# Side-chain swaps in a minibinder against the head stabilization/decoration protein

Target, the head stabilization/decoration protein: MITAQYSDIVLGKVDSSDAGYNFKEMEITLTEHHHAGTVVTKTGTIANDDGSDVYGVLVDRALVKDAGKVHLAEPLQTGQKYKLVVAVHGVTFAKDKLLGSNGEAAKQAVIEKLEALGNKVHVQTLGEE

Starting binder: HSPAEQAAIIERGQAEFIRKADELIAFARREGRTDLNALMDVTYLLDQVEKRSEENPGFLKSPEFLEAARAFEAFNLQRAHQ

Here is the predicted structure of the unmutated complex.
Amino acid sequence: MITAQYSDIVLGKVDSSDAGYNFKEMEITLTEHHHAGTVVTKTGTIANDDGSDVYGVLVDRALVKDAGKVHLAEPLQTGQKYKLVVAVHGVTFAKDKLLGSNGEAAKQAVIEKLEALGNKVHVQTLGEE
Amino acid sequence: HSPAEQAAIIERGQAEFIRKADELIAFARREGRTDLNALMDVTYLLDQVEKRSEENPGFLKSPEFLEAARAFEAFNLQRAHQ
Repeated sequence: MITAQYSDIVLGKVDSSDAGYNFKEMEITLTEHHHAGTVVTKTGTIANDDGSDVYGVLVDRALVKDAGKVHLAEPLQTGQKYKLVVAVHGVTFAKDKLLGSNGEAAKQAVIEKLEALGNKVHVQTLGEE
Repeated sequence: HSPAEQAAIIERGQAEFIRKADELIAFARREGRTDLNALMDVTYLLDQVEKRSEENPGFLKSPEFLEAARAFEAFNLQRAHQ
């Protein structure tokens, strides 16, 4: 399965001297629907479509599969726990790359919660930029 | 070198850089000592190198590639001193 790369998902960020301002590492039990761009809870599960438990966006490079020449030495396995990078604050995301339940596009309530948490979600229009 | 041989040399150099950069990022992650902002900054650069190399076979000769390569070198030096 081809998934988005980090630079497809994260369009920018507010730099901070605080460690952990933009990104955190989380231990996440991988499921078939965890991909780069998946919106997750504080425990690393996939966020509810109503936005109530949104924590951040999964942006770890280890989740990129067959996206050009980005590779891990070994593939990640569903059901296993991995320490993965999540974007949590001060980050600008590409709306088209955000995923929610069942690997489907993140719902509007999820988008709104990401923005309430201190991020921006940008609609990227191809052919205009 | 013929144009075909030159293209093959460029493609091999691109693949080698990407592989080494991937290994460096993975190594920095396993060490657990690298600042995540620094890690994600070089991840962005690697993604751009990959995209630009696919769009432009001559990207390895460009100033943008040289800047990215220097950034990865700086990242590795900084990682080693943490």

However plausible they look, all structures and binding effects here are computed, not measured.

## Design 1: Leu36Gly + Asp47Gln

On binder helix 2, Leu36 rests against target Phe23, Lys24 and Glu25, while Asp47 hydrogen-bonds to the target's Gln5–Ser7 stretch and pairs with its Arg61. Introducing both swaps lowers predicted affinity, so the starting binder remains the current lead. No reliable binding arrangement emerges. Glycine may cost both packing and helix stability, but neither swap is tested separately.

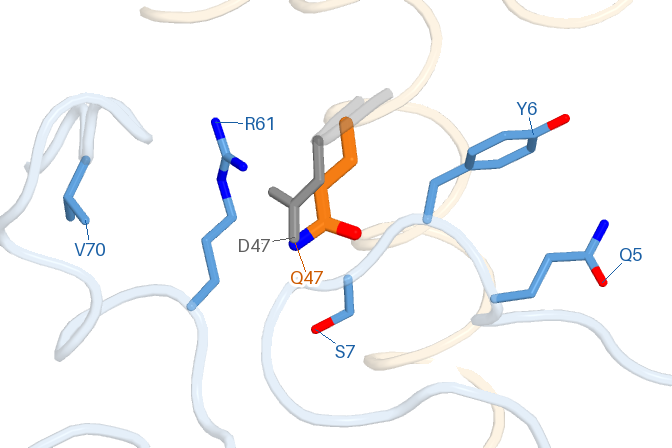
Asp47Gln near target Gln5, Ser7 and Arg61, with the old side chain gray, the new one orange and target residues blue. The close-ups each come from a single predicted structure, whose polar contacts are dashed; only those that persist from model to model count as bonds in the text.

## Design 2: Asp41Pro

Binder Asp41, in helix 2, forms a salt bridge with target Lys13. Taken on its own, Asp41Pro is predicted to disfavor binding. The binder's placement becomes uncertain. Proline removes the charge and probably distorts the helix.

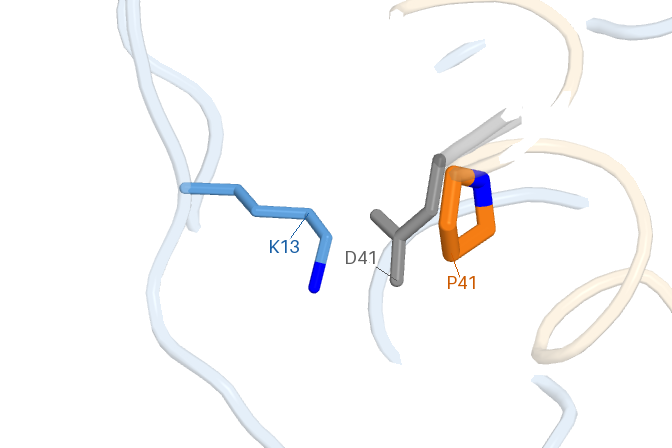
Asp41Pro beside target Lys13.

## Design 3: Glu23Arg

Glu23, in binder helix 1, has no lasting target contact. This charge reversal leaves modelled binding as is. Arginine finds no partner either, and the swap is dropped.

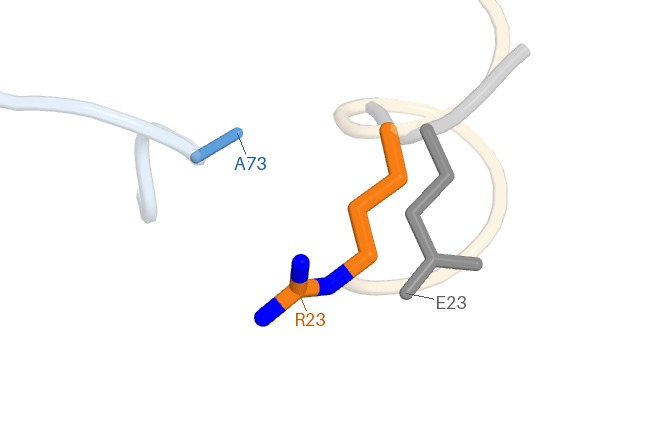
Glu23Arg with target Ala73.

## Design 4: Arg29Lys

Arg29, in binder helix 1, pairs with target Glu25 and Asp60 and hydrogen-bonds to the target's Lys83 backbone. Predicted binding improves after Arg29Lys, making this the current lead.

Lysine keeps the Asp60 and Lys83 links and now lies against Glu25. Binder Asn37 gains a hydrogen bond to target Asn22, and binder Met40 reaches target Val59. The smaller cation may let neighboring residues seat better.

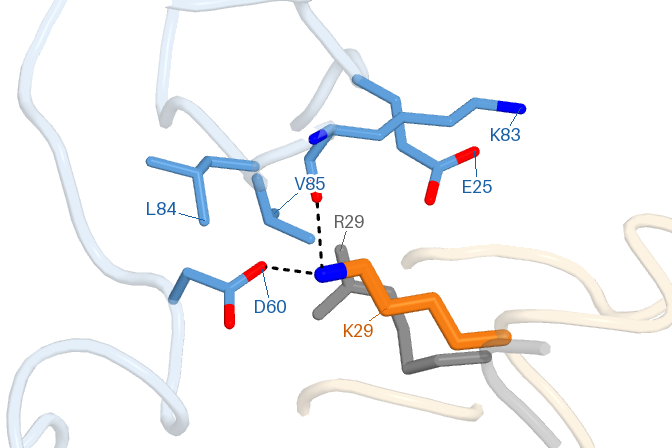
Arg29Lys among target Glu25, Asp60 and Lys83.

## Design 5: Gln6Arg

Binder Gln6 sits in helix 1, away from the target. The Gln6Arg variant is expected to bind about as well as the current lead. Arginine is also out of reach and is not kept.

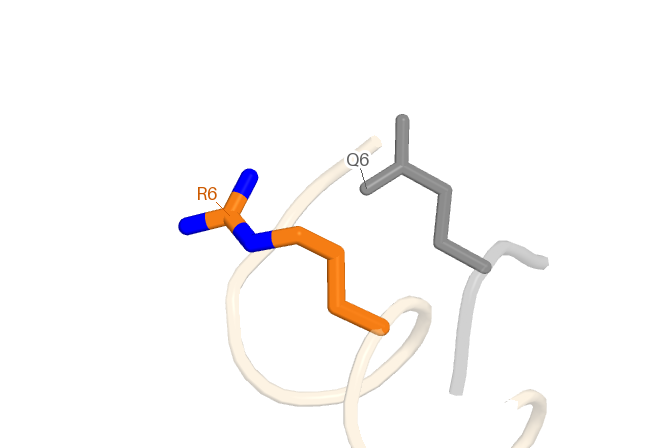
Gln6Arg, with no target residue close enough to show.

## Design 6: Arg19Ser

Arg19, in binder helix 1, only grazes target Val70. Introducing serine keeps predicted affinity about level. It settles against Val70, apparently to little effect, and the current lead stands.

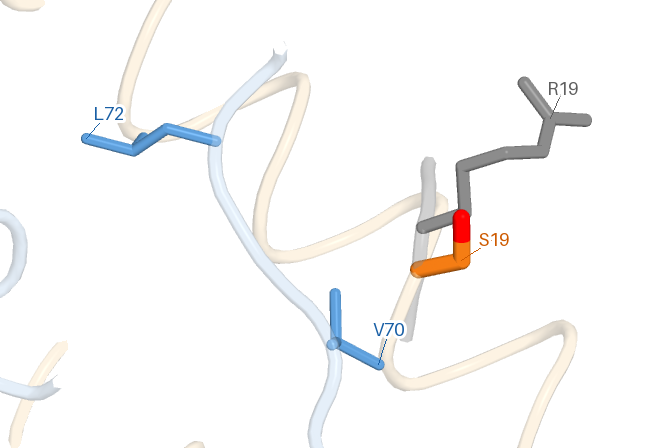
Arg19Ser near target Val70 and Leu72.

## Design 7: Gln14Ala + Thr34Val

Neither binder Gln14, in helix 1, nor Thr34, in a loop, steadily touches the target. Taken as a pair, the swaps are predicted to favor binding strongly. Both join Arg29Lys in the current lead.

The new residues make no steady contact either, but the binder shifts. Its Glu50 gains a hydrogen bond to the target's Val70 backbone, and its Glu73 pairs with target Arg61. Binder Asp22 releases Arg61, and binder Lys29 releases target Asp60 and Lys83. Alanine's helix preference or valine's hydrophobicity may adjust the fold, though their contributions cannot be separated.

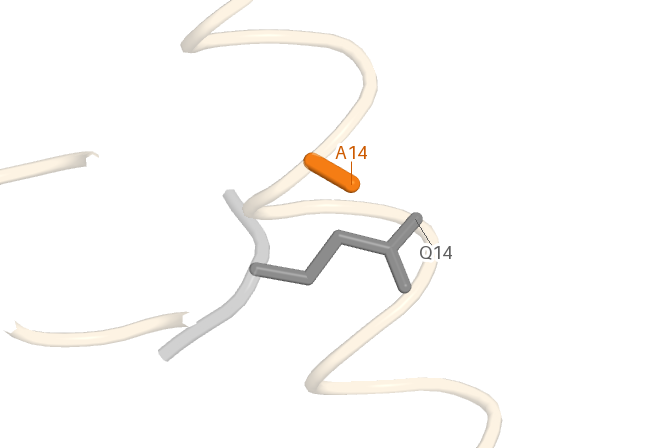
Gln14Ala, with the old binder overlaid on the new pose and no target residue nearby.

## Design 8: Leu36Pro + Ala80Ile

Binder Leu36 covers target Phe23 through Glu25, while Ala80, in binder helix 3, shares a backbone hydrogen bond with target Lys83. This double swap greatly weakens modelled binding.

Pro36 retains only Phe23. Ile80 keeps the backbone bond and adds packing against target Ala62, Leu76, Tyr82 and Leu84, but binder Asn76 loses target Asp60, and binder Arg79 loses its bonds to target Glu25 and Lys83. Lost leucine packing, helix strain or crowding by isoleucine could each contribute.

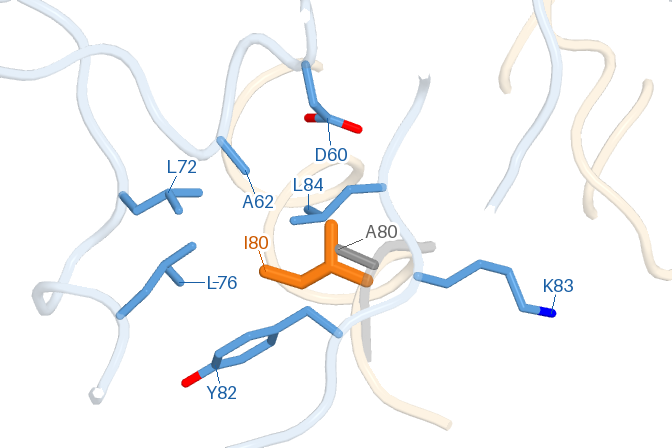
Ala80Ile among target Ala62, Leu76, Tyr82 and Leu84.

## Design 9: Leu36Pro + Ala80Val

The starting points are again binder Leu36, on the target's Phe23 patch, and binder Ala80, at the target's Lys83 backbone. Predicted binding deteriorates sharply after these swaps.

Proline again touches only Phe23, and valine meets target Tyr82 and Leu84. Binder Asn76, Arg79 and Glu50 each lose a polar link. A smaller branched residue brings no rescue, so proline, branching or both may be responsible.

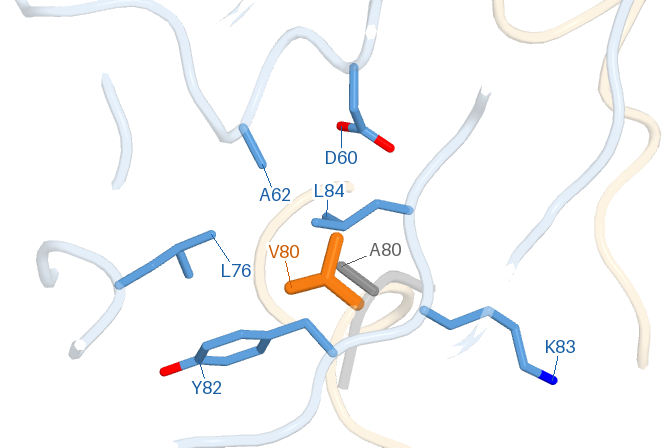
Ala80Val beside target Tyr82, Lys83 and Leu84.

## Design 10: Asp41Glu + Leu46Phe

In binder helix 2, Asp41 now just brushes target Lys13, and Leu46 leans on target Arg61. The variant is expected to bind less tightly than the current lead.

Glu41 has no steady partner. Phe46 still meets Arg61, but binder Glu50 loses its bonds to target Gln5, Arg61 and Val70. The ring may crowd this polar network, although Glu41 could share the blame.

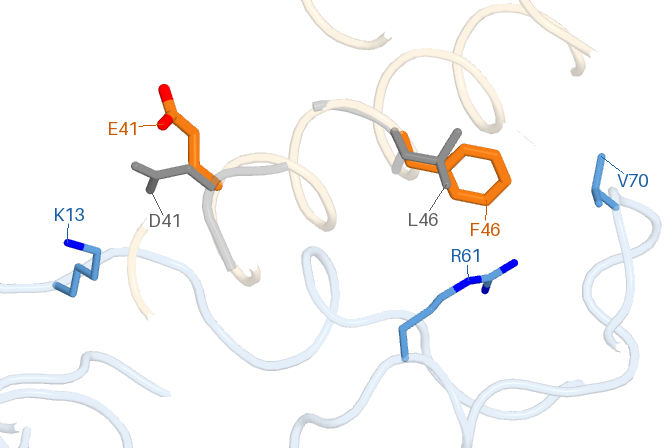
Leu46Phe and Asp41Glu with target Lys13, Arg61 and Val70.

## Design 11: Leu36Glu + Asp47Ile

Binder Leu36 lies along target Phe23 through Glu25, and binder Asp47 bonds with target Gln5, Tyr6, Ser7 and Arg61. Introducing these swaps lowers predicted affinity substantially.

Glu36 hydrogen-bonds to the Glu25 backbone but brings two negative charges close together. Ile47 touches Gln5 and Tyr6 without aspartate's polar bonds. Repulsion and a bulky hydrophobe in a polar site are both plausible causes.

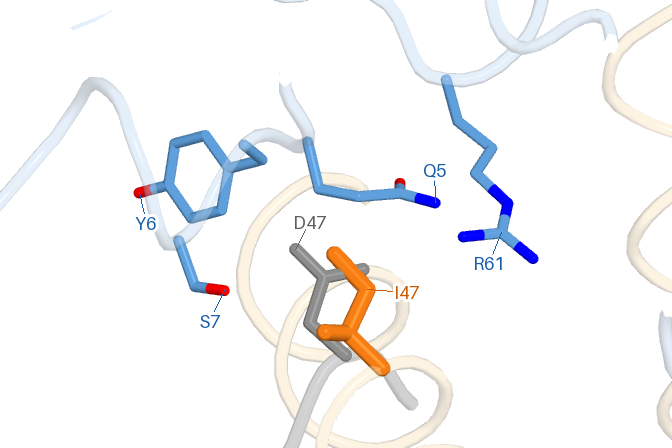
Asp47Ile near target Gln5, Tyr6, Ser7 and Arg61.

## Design 12: Ala80Tyr

Binder Ala80 holds target Lys83 backbone to backbone. On its own, Ala80Tyr is predicted to disfavor binding heavily.

Tyrosine keeps that bond, hydrogen-bonds to target Asp60 and Ala62, and presses against target Leu76, Tyr82 and Leu84. Binder Asn76, however, loses Asp60. The added contacts may come at the expense of how helix 3 sits.

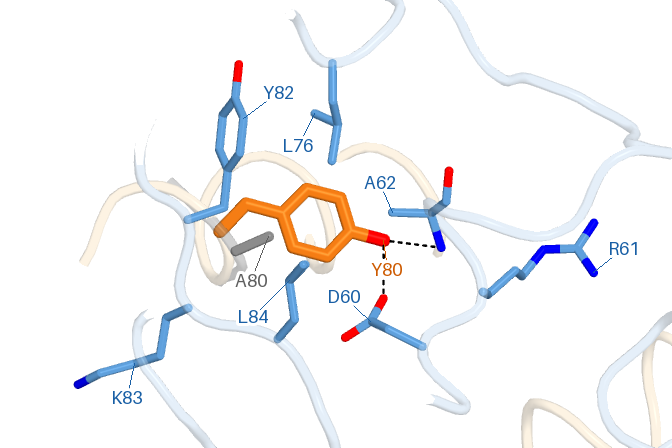
Ala80Tyr among target Asp60, Ala62, Tyr82 and Leu84.

## Design 13: Met40Phe

Met40, in binder helix 2, nestles among target Tyr6, Phe23, Val59 and Val85. This aromatic swap severely weakens computed binding.

Phenylalanine keeps Tyr6 and Phe23 but trades the valines for target Val10 and Lys13. Binder Glu50 and Asn76 also lose hydrogen bonds. A rigid ring probably cannot follow the hydrophobic surface as flexible methionine does.

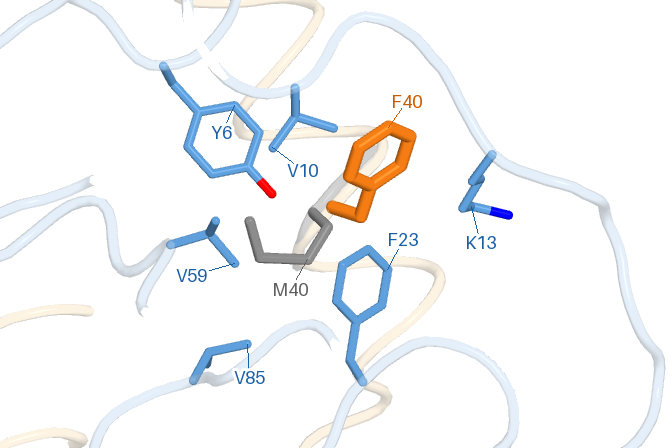
Met40Phe with target Tyr6, Val10, Lys13, Phe23, Val59 and Val85.

## Design 14: Leu39Ile

Leu39, in binder helix 2, makes marginal contact with target Val85. Modelled binding deteriorates after Leu39Ile.

Isoleucine has no steady target contact, and binder Asn76 and Arg79 lose hydrogen bonds. The local contacts explain little, though branching near the backbone might disturb the binder's own packing.

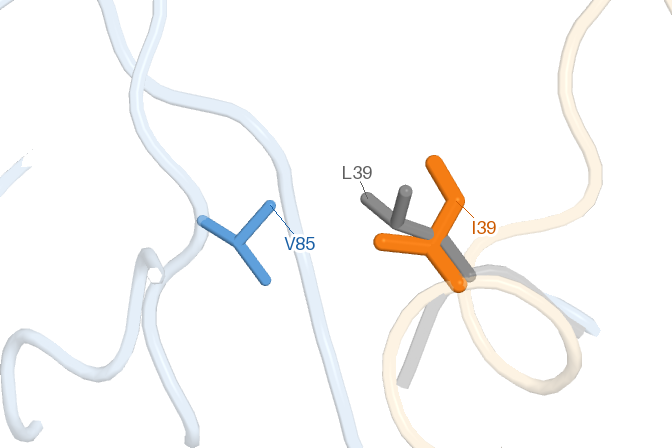
Leu39Ile beside target Val85.

## Design 15: Ala80Trp

Binder Ala80 contributes just its backbone bond to target Lys83. The Ala80Trp variant is predicted to bind less tightly than the current lead.

Tryptophan hydrogen-bonds to target Asp60 and contacts target Ala62, Leu72 and Leu84, while binder Asn76 loses Asp60 and binder Glu73 loses target Arg61. Helix 3 again seems disturbed, but the penalty is smaller than tyrosine's, so size is not the whole explanation.

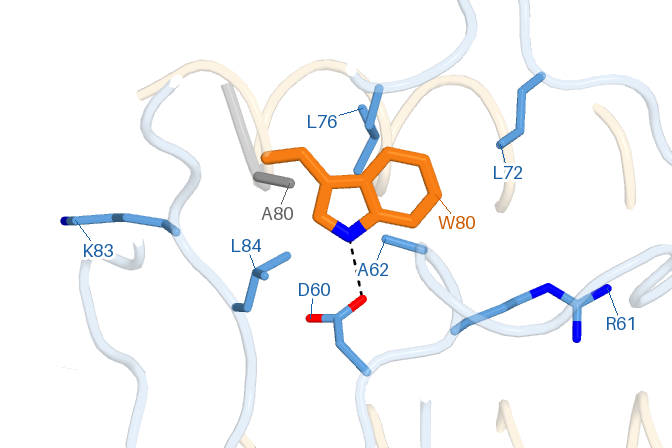
Ala80Trp among target Asp60, Ala62, Leu72 and Leu84.

## Design 16: Asp47Gly + Glu50Asn

Binder Asp47 and Glu50, in helix 2, both engage target Gln5 and Arg61. The first also holds target Tyr6 and Ser7, the second target Lys69 and Val70. Introducing both swaps roughly preserves predicted affinity, and the current lead stays.

Gly47 only skims Gln5, Asn50 touches target Gly68, and binder Lys51 loses its hydrogen bond to Ser7. The contacts do not explain this tolerance. Possibly these polar bonds barely repay the cost of shedding water.

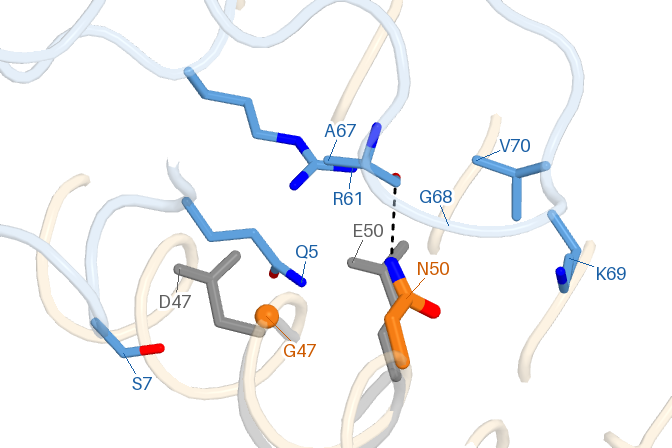
Glu50Asn and Asp47Gly near target Gln5, Ser7, Arg61 and Gly68.

## Design 17: Glu54Gln

Glu54, in binder helix 2, has no persistent target partner. Taken alone, Glu54Gln appears binding-neutral in the prediction. Glutamine scarcely reaches target Gly68, suggesting that charge matters little here, and it is not carried forward.

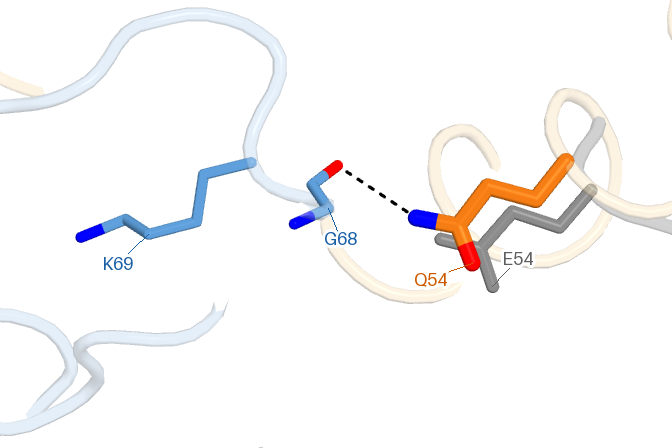
Glu54Gln near target Gly68 and Lys69.

## The best design: Gln14Ala + Arg29Lys + Thr34Val

Design 7 is the best overall, with far better predicted binding than the start and a confidently modelled interface.

Final binder: HSPAEQAAIIERGAAEFIRKADELIAFAKREGRVDLNALMDVTYLLDQVEKRSEENPGFLKSPEFLEAARAFEAFNLQRAHQ

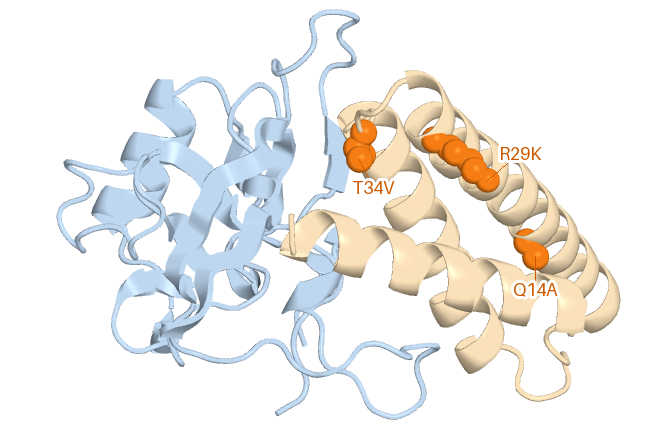
The final complex, with the target pale blue, the binder pale orange and the Gln14Ala, Arg29Lys and Thr34Val side chains as orange spheres.

## What this target wants from a binder

The predictions favor a largely hydrophobic face on binder helix 2: leucine at 36 against target Phe23, flexible methionine at 40 among the target's aromatics and valines, and Thr43 and Tyr44 against target Tyr6. Binder Leu46 and the acids Asp47, Glu50 and Glu73 surround target Arg61, although replacing Asp47 and Glu50 together with glycine and asparagine is tolerated.

On binder helix 3, they favor small alanine at 80, backbone-bonded to target Lys83, with polar Asn76 and cationic Arg79 serving the target's acidic Asp60 and Glu25 patch. Every larger residue tried at 80 adds contacts, yet each such design loses the Asn76 bond and is predicted to bind worse. Lysine at binder position 29 and the Ala14 and Val34 pair are also favored, apparently acting indirectly in the final pose.

The predictions argue against binder Pro41, Phe40, Ile39, Tyr80 and Trp80. They also disfavor replacing Leu36, putting glutamine or isoleucine at 47, and combining Glu41 with Phe46, though that evidence comes only from paired swaps.